A methionine on one helix of a bacterial four-helix bundle copper-binding protein sat at the heart of the site, ringed by the side chains of a nanobody. That protein was the target, and the nanobody was the binder. All structures and effects on binding described here were computed, and none was measured in a laboratory.

Target sequence: MTLHVTSMLDTHPKGLGGLDRDRLAACIAACLECAATCTACADSCLGEDMVADMVRCIRLNADCADVCAATGAVLSRQTERDPALTRALLEACRTACKACGDECAMHGGMHEHCRVCAESCRRCEQACAELLASLG

Starting nanobody: QVQLQESGGGLVQAGGSLRLSCAASGSTFEIYIMGWYRQAPGKEREFVAAIDFLGGPNYADSVKGRFTISRDNAKNTVYLQMNSLKPEDTAVYYCAVKLRFSYEGPYWGQGTQVTVSS

Structure prediction before any mutation:
């Protein structure tokens, strides 16, 4: 299955309003991937025998999944983009991805799903930070 | 209440090595994860490495192949062997410990400064 993020940005009738195309595309893709990965990781944590040791990890995965899903959806829209909303969502998403990534990384030696999730969270965190920096 | 004693920081030239230690005491619960984070001036604290009570390590990509984490369960001590140090490794390094069955975030040490000069 292939995401058409770049194609949808390139064909938008109003263009990107000056946003960096490559950073925007990378951020949208990272957010959508992270939302799916964090959703799956929270459920994987629930299936572990050591679930009682993973409560914070589960909660942060759930929060990060929701924030990333919303951010990816809003970033996919270019018409009448609200710069203040865009910045606020990117800041929230970066924060959620950092917290979740750090927590998942601690569990990554014992639980490979946590290690994989941490990688997705770091990519999304970085993509959010790079897009934020390009906004000036 | 868990007490964490970090040691081993210092000044080193690029390409050099340091070994950090962190001893945990005062816990009545089994220590689940021991690890290291770092914070450079003006930046957010970032994950470096962690090791679980079965000896399973995990590393940040920026340190893989250069840093090695290990732990001594009898002494409740975690070690970070830092080789091939770079100026970008300069930071305050914080020990972090998670207990079994804890819903709280990790316990943090006071930090030890690592400075890598070029």
């Amino acid at each position: 299955m292939t995401l058409h993020v770049t194609s949808m940005l390139d064909t938008h009738p109003k263009g990107l309003g000056g946003l960096d195309r490559d950073r925007l595309a990378a951020c949208i893709a990272a957010c959508l991937e992270c939302a799916a990965t964090c959703t799956a990781c929270a459920d994987s944590c629930l299936g572990e025998d050591m679930v009682a040791d993973m409560v914070r990890c589960i909660r942060l995965n759930a929060d990060c999944a929701d924030v990333c899903a919303a951010t990816g959806a809003v970033l996919s829209r270019q018409t009448e983009r609200d710069p203040a909303l865009t910045r606020a969502l990117l800041e929230a998403c970066r924060t959620a991805c950092k917290a979740c990534g750090d927590e998942c990384a601690m569990h990554g030696g014992m639980h490979e799903h946590c290690r994989v999730c941490a990688e997705s969270c770091r990519r999304c965190e970085q993509a959010c930070a790079e897009l934020l920096a390009s906004l000036g | 209440q868990v007490q964490l004693q970090e040691s081993g920081g210092g000044l080193v030239q690029a390409g050099g090595s340091l070994r950090l230690s962190c001893a945990a005491s005062g816990s009545t619960f089994e220590i689940y994860i021991m690890g290291w984070y770092r914070q450079a001036p003006g930046k957010e604290r970032e994950f470096v490495a962690a090791i679980d009570f079965l000896g399973g390590p995990n590393y940040a990509d920026s340190v893989k192949g250069r840093f090695t984490i290990s732990r001594d369960n009898a002494k409740n001590t975690v070690y970070l062997q830092m080789n091939s140090l770079k100026p970008e490794d300069t930071a305050v390094y914080y020990c972090a410990v998670k207990l079994r069955f804890s819903y709280e975030g990790p316990y943090w040490g006071q930090g030890t400064q690592v400075t890598v000069s070029s």

Residues are numbered sequentially along each chain, without an antibody numbering scheme. The methionine was the target's Met106, touched by the binder's Ile33, Tyr37, Ala50, Lys98 and Pro106. The binder's CDR2 loop lay against target Met110, while CDR3 reached target Ala52, Asp53 and Val55. Each variant was made from the template, meaning the best design so far, beginning with this nanobody.

In terms of predicted binding, changing tyrosine 32 to histidine and lysine 98 to glycine was a large step backward. No reliable bound arrangement emerged. In the template, Tyr32 had hydrogen-bonded to target His107, and Lys98 had formed a salt bridge with target Glu103 while lying against Met106. Glycine can do neither of lysine's jobs, though either change could have been responsible.

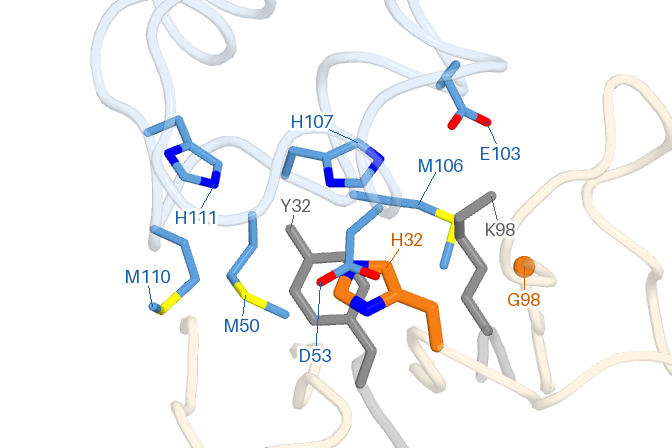
Tyrosine 32 to histidine and lysine 98 to glycine near target Glu103, Met106 and His107, with old side chains gray, new ones orange and target residues blue. The close-ups each come from a single predicted structure, whose polar contacts are dashed; the text goes by what most predictions agree on, which may be fewer bonds.

With leucine 99 to tyrosine and phenylalanine 101 to glycine, the modelled interface became neither stronger nor weaker, so the template stayed. Binder position 99 made little contact either way. Gly101 gave up the ring's contact with target Ala52 but kept the backbone hydrogen bond to Asp53, suggesting that the ring was dispensable.

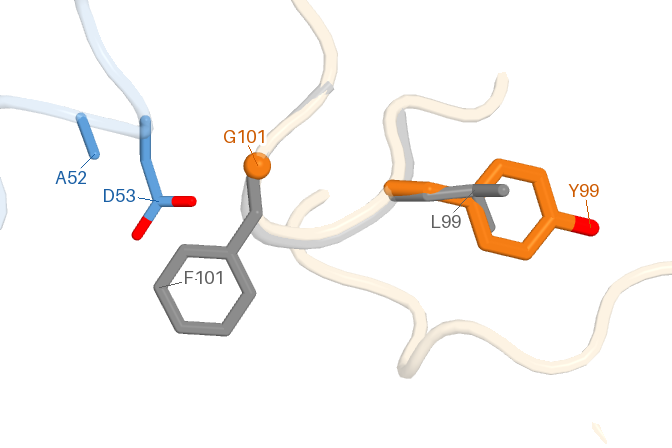
Leucine 99 to tyrosine and phenylalanine 101 to glycine, beside target Ala52 and Asp53.

Changing alanine 50 to valine and arginine 100 to leucine left a much weaker predicted binder, with no dependable placement on the target. The binder's Ala50 had rested against target Met106, and Arg100 had paired with the negative charge of target Asp53. Crowding at the first position and lost charge at the second were both possible causes.

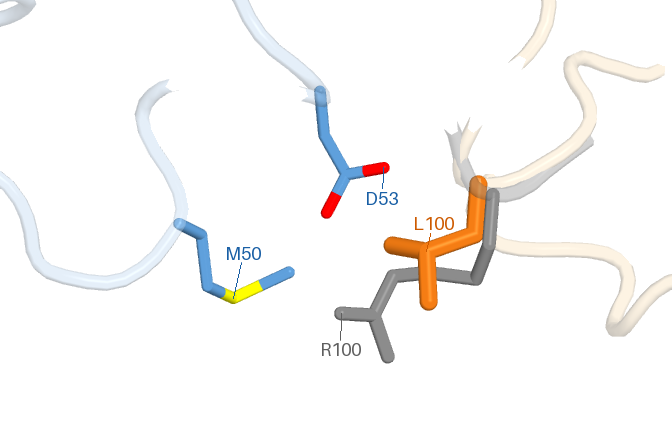
Arginine 100 to leucine, laid onto the template's pose near target Met50 and Asp53.

Aspartate 52 to alanine, arginine 100 to glutamine and phenylalanine 101 to tyrosine together were a major setback for predicted binding. Again the binder's position was uncertain. Alanine cannot make the side-chain hydrogen bond that binder Asp52 had offered the backbone of target Met110, and neutral glutamine cannot form a salt bridge with target Asp53.

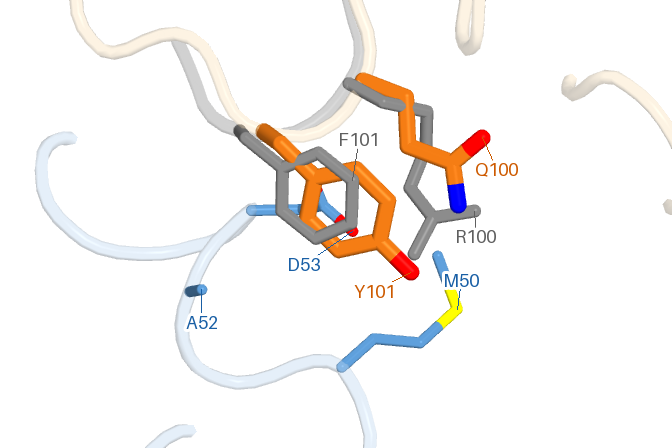
Arginine 100 to glutamine and phenylalanine 101 to tyrosine, laid onto the template's pose beside target Met50, Ala52 and Asp53.

Under leucine 54 to lysine and tyrosine 103 to isoleucine, the computed interface became stronger, and this variant became the template. The binder's Lys54 still touched target Met110, and Ile103 still touched target Val55. Isoleucine is a natural hydrophobic partner for valine, but the unchanged contacts did not explain the gain.

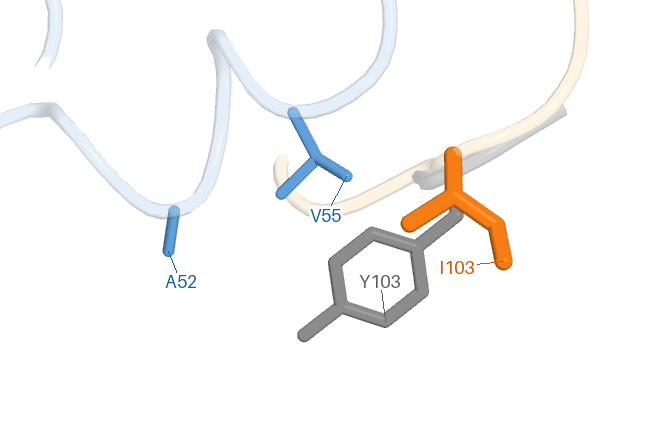
Tyrosine 103 to isoleucine, with target Ala52 and Val55.

After arginine 100 to asparagine and glycine 105 to aspartate, the binder ended up far weaker in the prediction, without a convincing bound position. Asparagine is shorter than arginine and lacks the charge that had paired with target Asp53. Binder Gly105 had only grazed target Arg56, and an acid there did not rescue the variant.

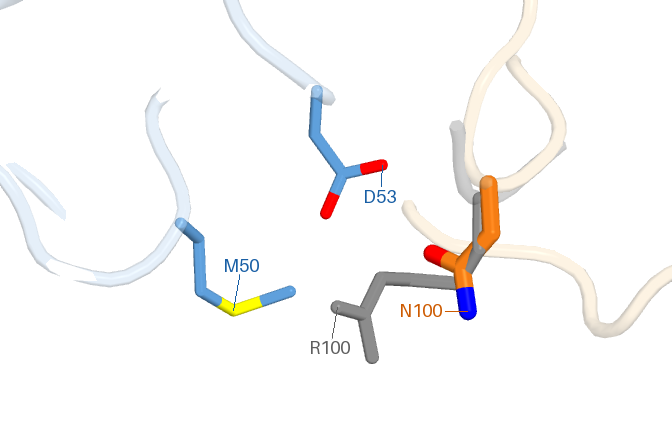
Arginine 100 to asparagine, near target Met50 and Asp53.

For predicted binding, phenylalanine 53 to leucine, asparagine 58 to valine and isoleucine 103 to valine were a large step down. The binder's Leu53 lost the ring's contacts with target Met50 and Met110, while Val103 still reached target Val55. Binder Val58 stayed against target Gly108 but lost both the contact with Arg115 and the hydrogen bond to the Ala105 backbone, a plausible cost of removing a polar group.

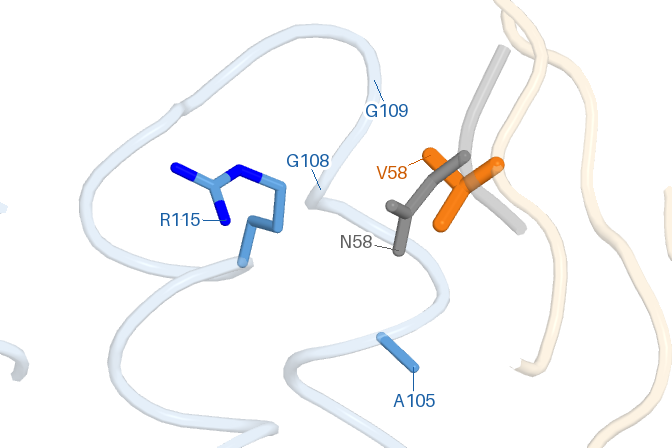
Asparagine 58 to valine, among target Ala105, Gly108 and Arg115.

With aspartate 52 to leucine and glycine 56 to threonine, the modelled interface became much weaker. New contacts did appear: binder Leu52 reached target His107 and Gly109, and Thr56 hydrogen-bonded to that glycine's backbone. But the hydrogen bond to the target's Met110 backbone vanished, as did binder Tyr32's contact with that methionine. The original polar fit may have been worth more than the additions.

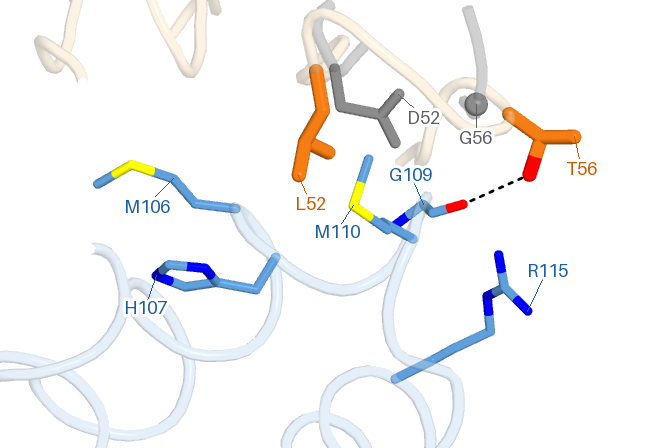
Aspartate 52 to leucine and glycine 56 to threonine, beside target His107, Gly109 and Met110.

Changing arginine 100 to asparagine and glycine 105 to arginine gave a far weaker predicted binder that could not be placed reliably. Asn100 had now fared badly alongside either charge at binder position 105. That pointed toward the loss of Arg100, although both variants also gave up a flexible glycine.

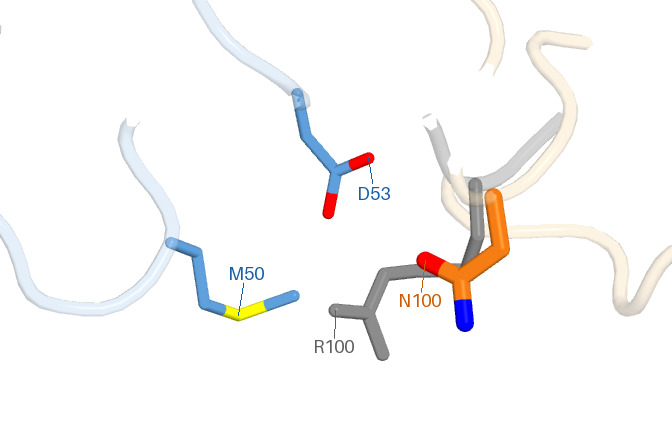
Arginine 100 to asparagine, with target Met50 and Asp53.

In computed binding, phenylalanine 101 to glycine with glycine 105 to phenylalanine was a step backward. Binder Gly101 kept its backbone bond to target Asp53, and Phe105 merely brushed target Arg56. Since Gly101 had been tolerated earlier, the bulky ring at 105 was the likelier cause.

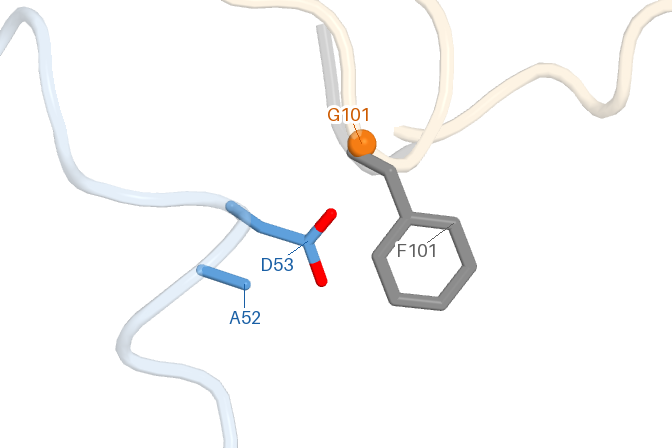
Phenylalanine 101 to glycine, next to target Ala52 and Asp53.

Under alanine 50 to isoleucine, glycine 56 to tyrosine and proline 57 to threonine, the predicted interface weakened. The binder's Ile50 still met target Met106, Tyr56 settled against target Gly109 and Met110, and Thr57 made only glancing contact. Meanwhile binder Tyr32 lost target Met110 and Ile33 lost target His107, as though added bulk in CDR2 had nudged CDR1 away.

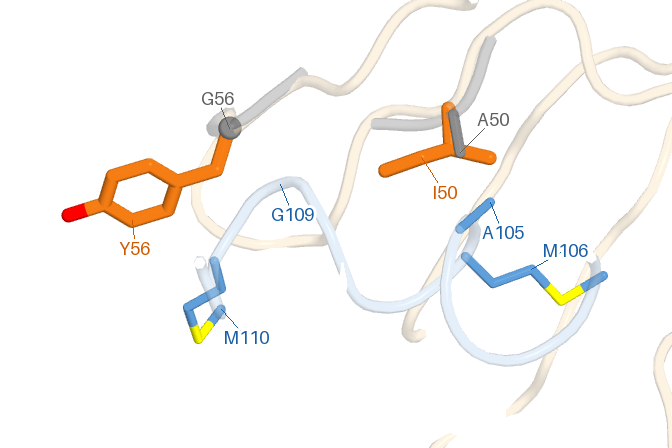
Alanine 50 to isoleucine and glycine 56 to tyrosine, near target Met106, Gly109 and Met110.

With tyrosine 32 to leucine and phenylalanine 101 to glycine, the nanobody ended up a stronger predicted binder and became the template. Leu32 touched target Asp53 but gave up tyrosine's contacts with Met50, His107 and Met110, while binder Gly101 kept its backbone bond. The binder's Lys54 and Pro106 also lost packing, so contacts alone did not explain the gain. Gly101 had brought no improvement in earlier pairings, which hinted at Leu32 without isolating it.

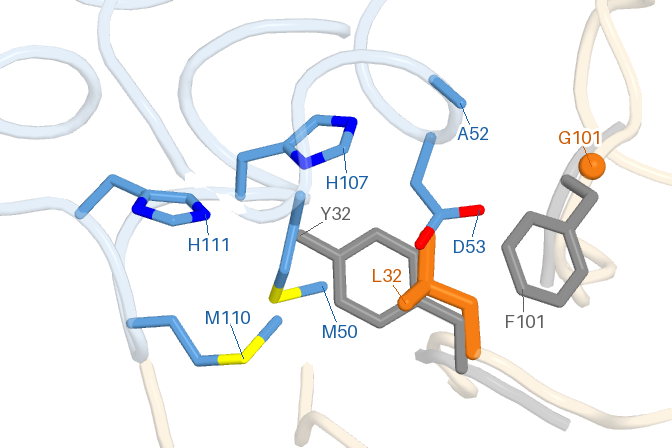
Tyrosine 32 to leucine and phenylalanine 101 to glycine, with target Met50, Ala52, Asp53, His107 and Met110.

Leucine 32 to isoleucine, asparagine 58 to aspartate and isoleucine 103 to arginine were a large loss for predicted binding. The binder's Ile32 touched target Met50 and Asp53, and Arg103 stayed against target Val55, but Asp58 lost the hydrogen bond to the target's Ala105 backbone. Asparagine can donate a hydrogen to a backbone carbonyl and charged aspartate cannot, which may have mattered. A salt bridge from binder Glu44 to target Arg94 also disappeared.

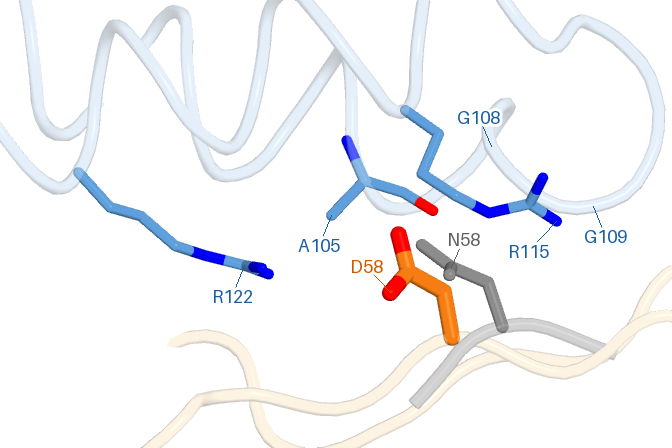
Asparagine 58 to aspartate, beside target Ala105, Gly108 and Arg115.

Under proline 57 to arginine and lysine 98 to glycine, the computed interface became far weaker. Binder position 57 only skimmed target Gly109, before and after. Gly98, however, lost the salt bridge to target Glu103, the hydrogen bond to His107 and most of the contact with Met106. Lysine's long carbon chain and charged tip seemed well matched to this partly greasy, partly acidic patch.

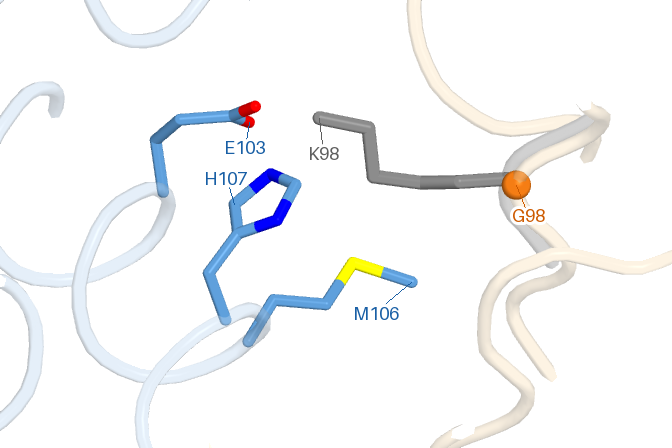
Lysine 98 to glycine, facing target Glu103, Met106 and His107.

Changing phenylalanine 29 to glutamate, phenylalanine 53 to aspartate and proline 57 to threonine produced a stronger predicted binder, which became the template. Binder position 29 had no lasting contact either way, and Thr57 remained peripheral. The binder's new Asp53 left target Met50 and only grazed Met110, while Arg100 lost its salt bridge to the target's own Asp53. These contacts offered no reason for the gain, but suggested that the bridge was not essential in this design.

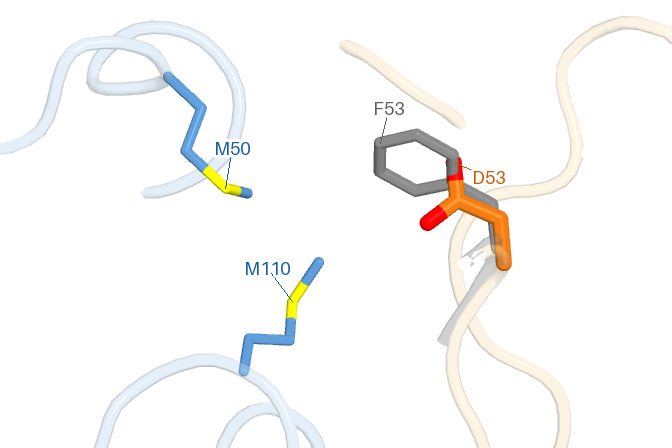
Phenylalanine 53 to aspartate, near target Met50 and Met110.

In terms of modelled binding, threonine 57 to proline with glycine 101 to leucine was a step back. Binder Leu101 added contact with target Ala52, Arg100 regained its salt bridge, and Pro57 stayed at the fringe of target Gly109. The richer contacts left the decline unexplained.

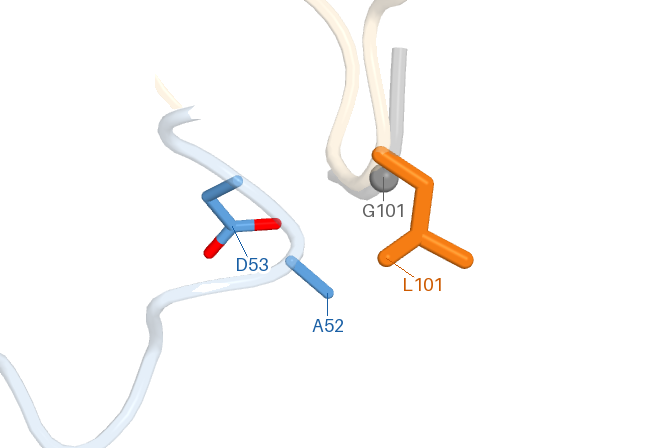
Glycine 101 to leucine, beside target Ala52 and Asp53.

With isoleucine 33 to leucine and aspartate 52 to phenylalanine, the predicted interface became much weaker. The binder's Phe52 spread across target Met50, His107, Gly109 and Met110 but lost the hydrogen bond to the Met110 backbone. Binder Leu32 and Leu33 also no longer reached that methionine. Once more, hydrophobic bulk at 52 appeared a poor substitute for aspartate.

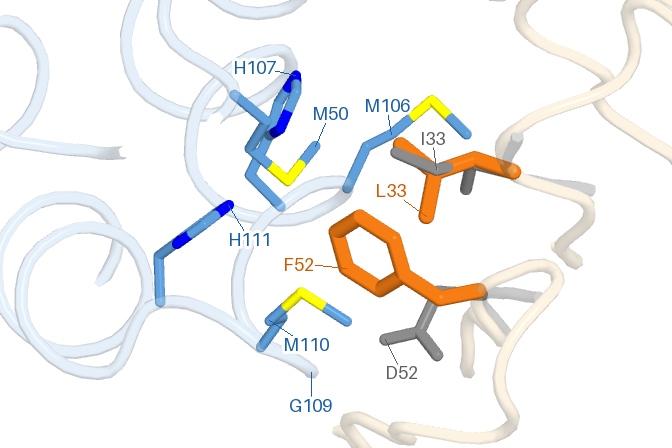
Isoleucine 33 to leucine and aspartate 52 to phenylalanine, among target Met50, Met106, His107 and Met110.

After aspartate 53 to phenylalanine, lysine 98 to histidine and isoleucine 103 to leucine, the nanobody ended up a far weaker predicted binder. Its Phe53 recovered contact with target Met50 and Met110, and Leu103 stayed on target Val55. Binder His98 still touched target Met106, but traded the Glu103 salt bridge for a hydrogen bond and lost the bond to His107. Shorter and mostly uncharged, histidine probably could not stand in for lysine.

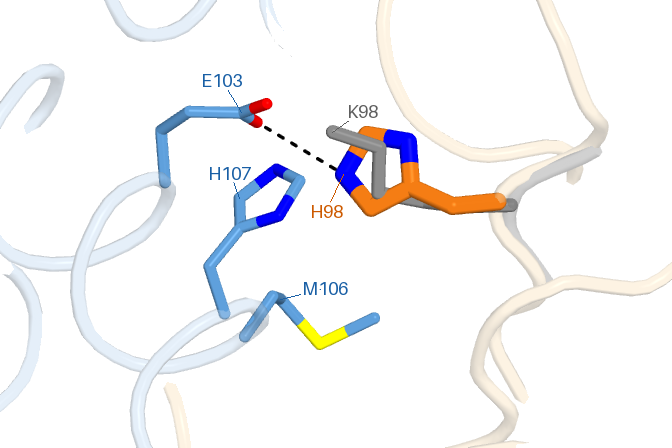
Lysine 98 to histidine, with target Glu103, Met106 and His107.

The best design overall carried phenylalanine 29 to glutamate, tyrosine 32 to leucine, phenylalanine 53 to aspartate, leucine 54 to lysine, proline 57 to threonine, phenylalanine 101 to glycine and tyrosine 103 to isoleucine. It was predicted to bind far better than the starting nanobody, with a confidently modelled interface.

Final sequence: QVQLQESGGGLVQAGGSLRLSCAASGSTEEILIMGWYRQAPGKEREFVAAIDDKGGTNYADSVKGRFTISRDNAKNTVYLQMNSLKPEDTAVYYCAVKLRGSIEGPYWGQGTQVTVSS

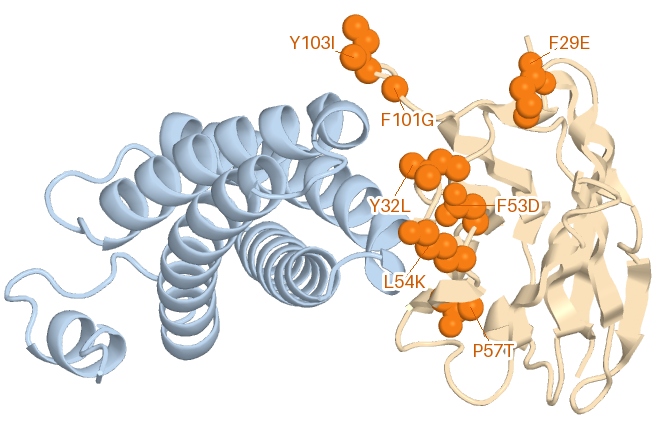
The whole final complex, with the target pale blue, the binder pale orange and the side chains that differ from the start as orange spheres.

The predictions favored a binder that surrounded target Met106 with hydrophobic groups and secured the neighboring surface with well-placed polar ones. The binder's Ile33, Tyr37, Phe47 and small Ala50 supplied the packing. Its Lys98 offered a long, positive side chain to target Glu103 and His107, while Asp52 and Asn58 hydrogen-bonded to the target backbone at Met110 and Ala105. Every variant that replaced one of those three fared far worse, although always alongside other changes.

Around target Asp53 and Val55, the favored binder had aliphatic Leu32 and Ile103, and needed only a backbone at 101. The predictions also favored keeping Gly105 and Arg100, even though the arginine's salt bridge was absent at the end. They argued against hydrophobic replacements at binder positions 52 and 58, an acid at 58, anything short or neutral at 98, and extra bulk at 50 or 56. Added contacts alone were a poor guide to predicted binding, especially when they cost a hydrogen bond to the target's backbone.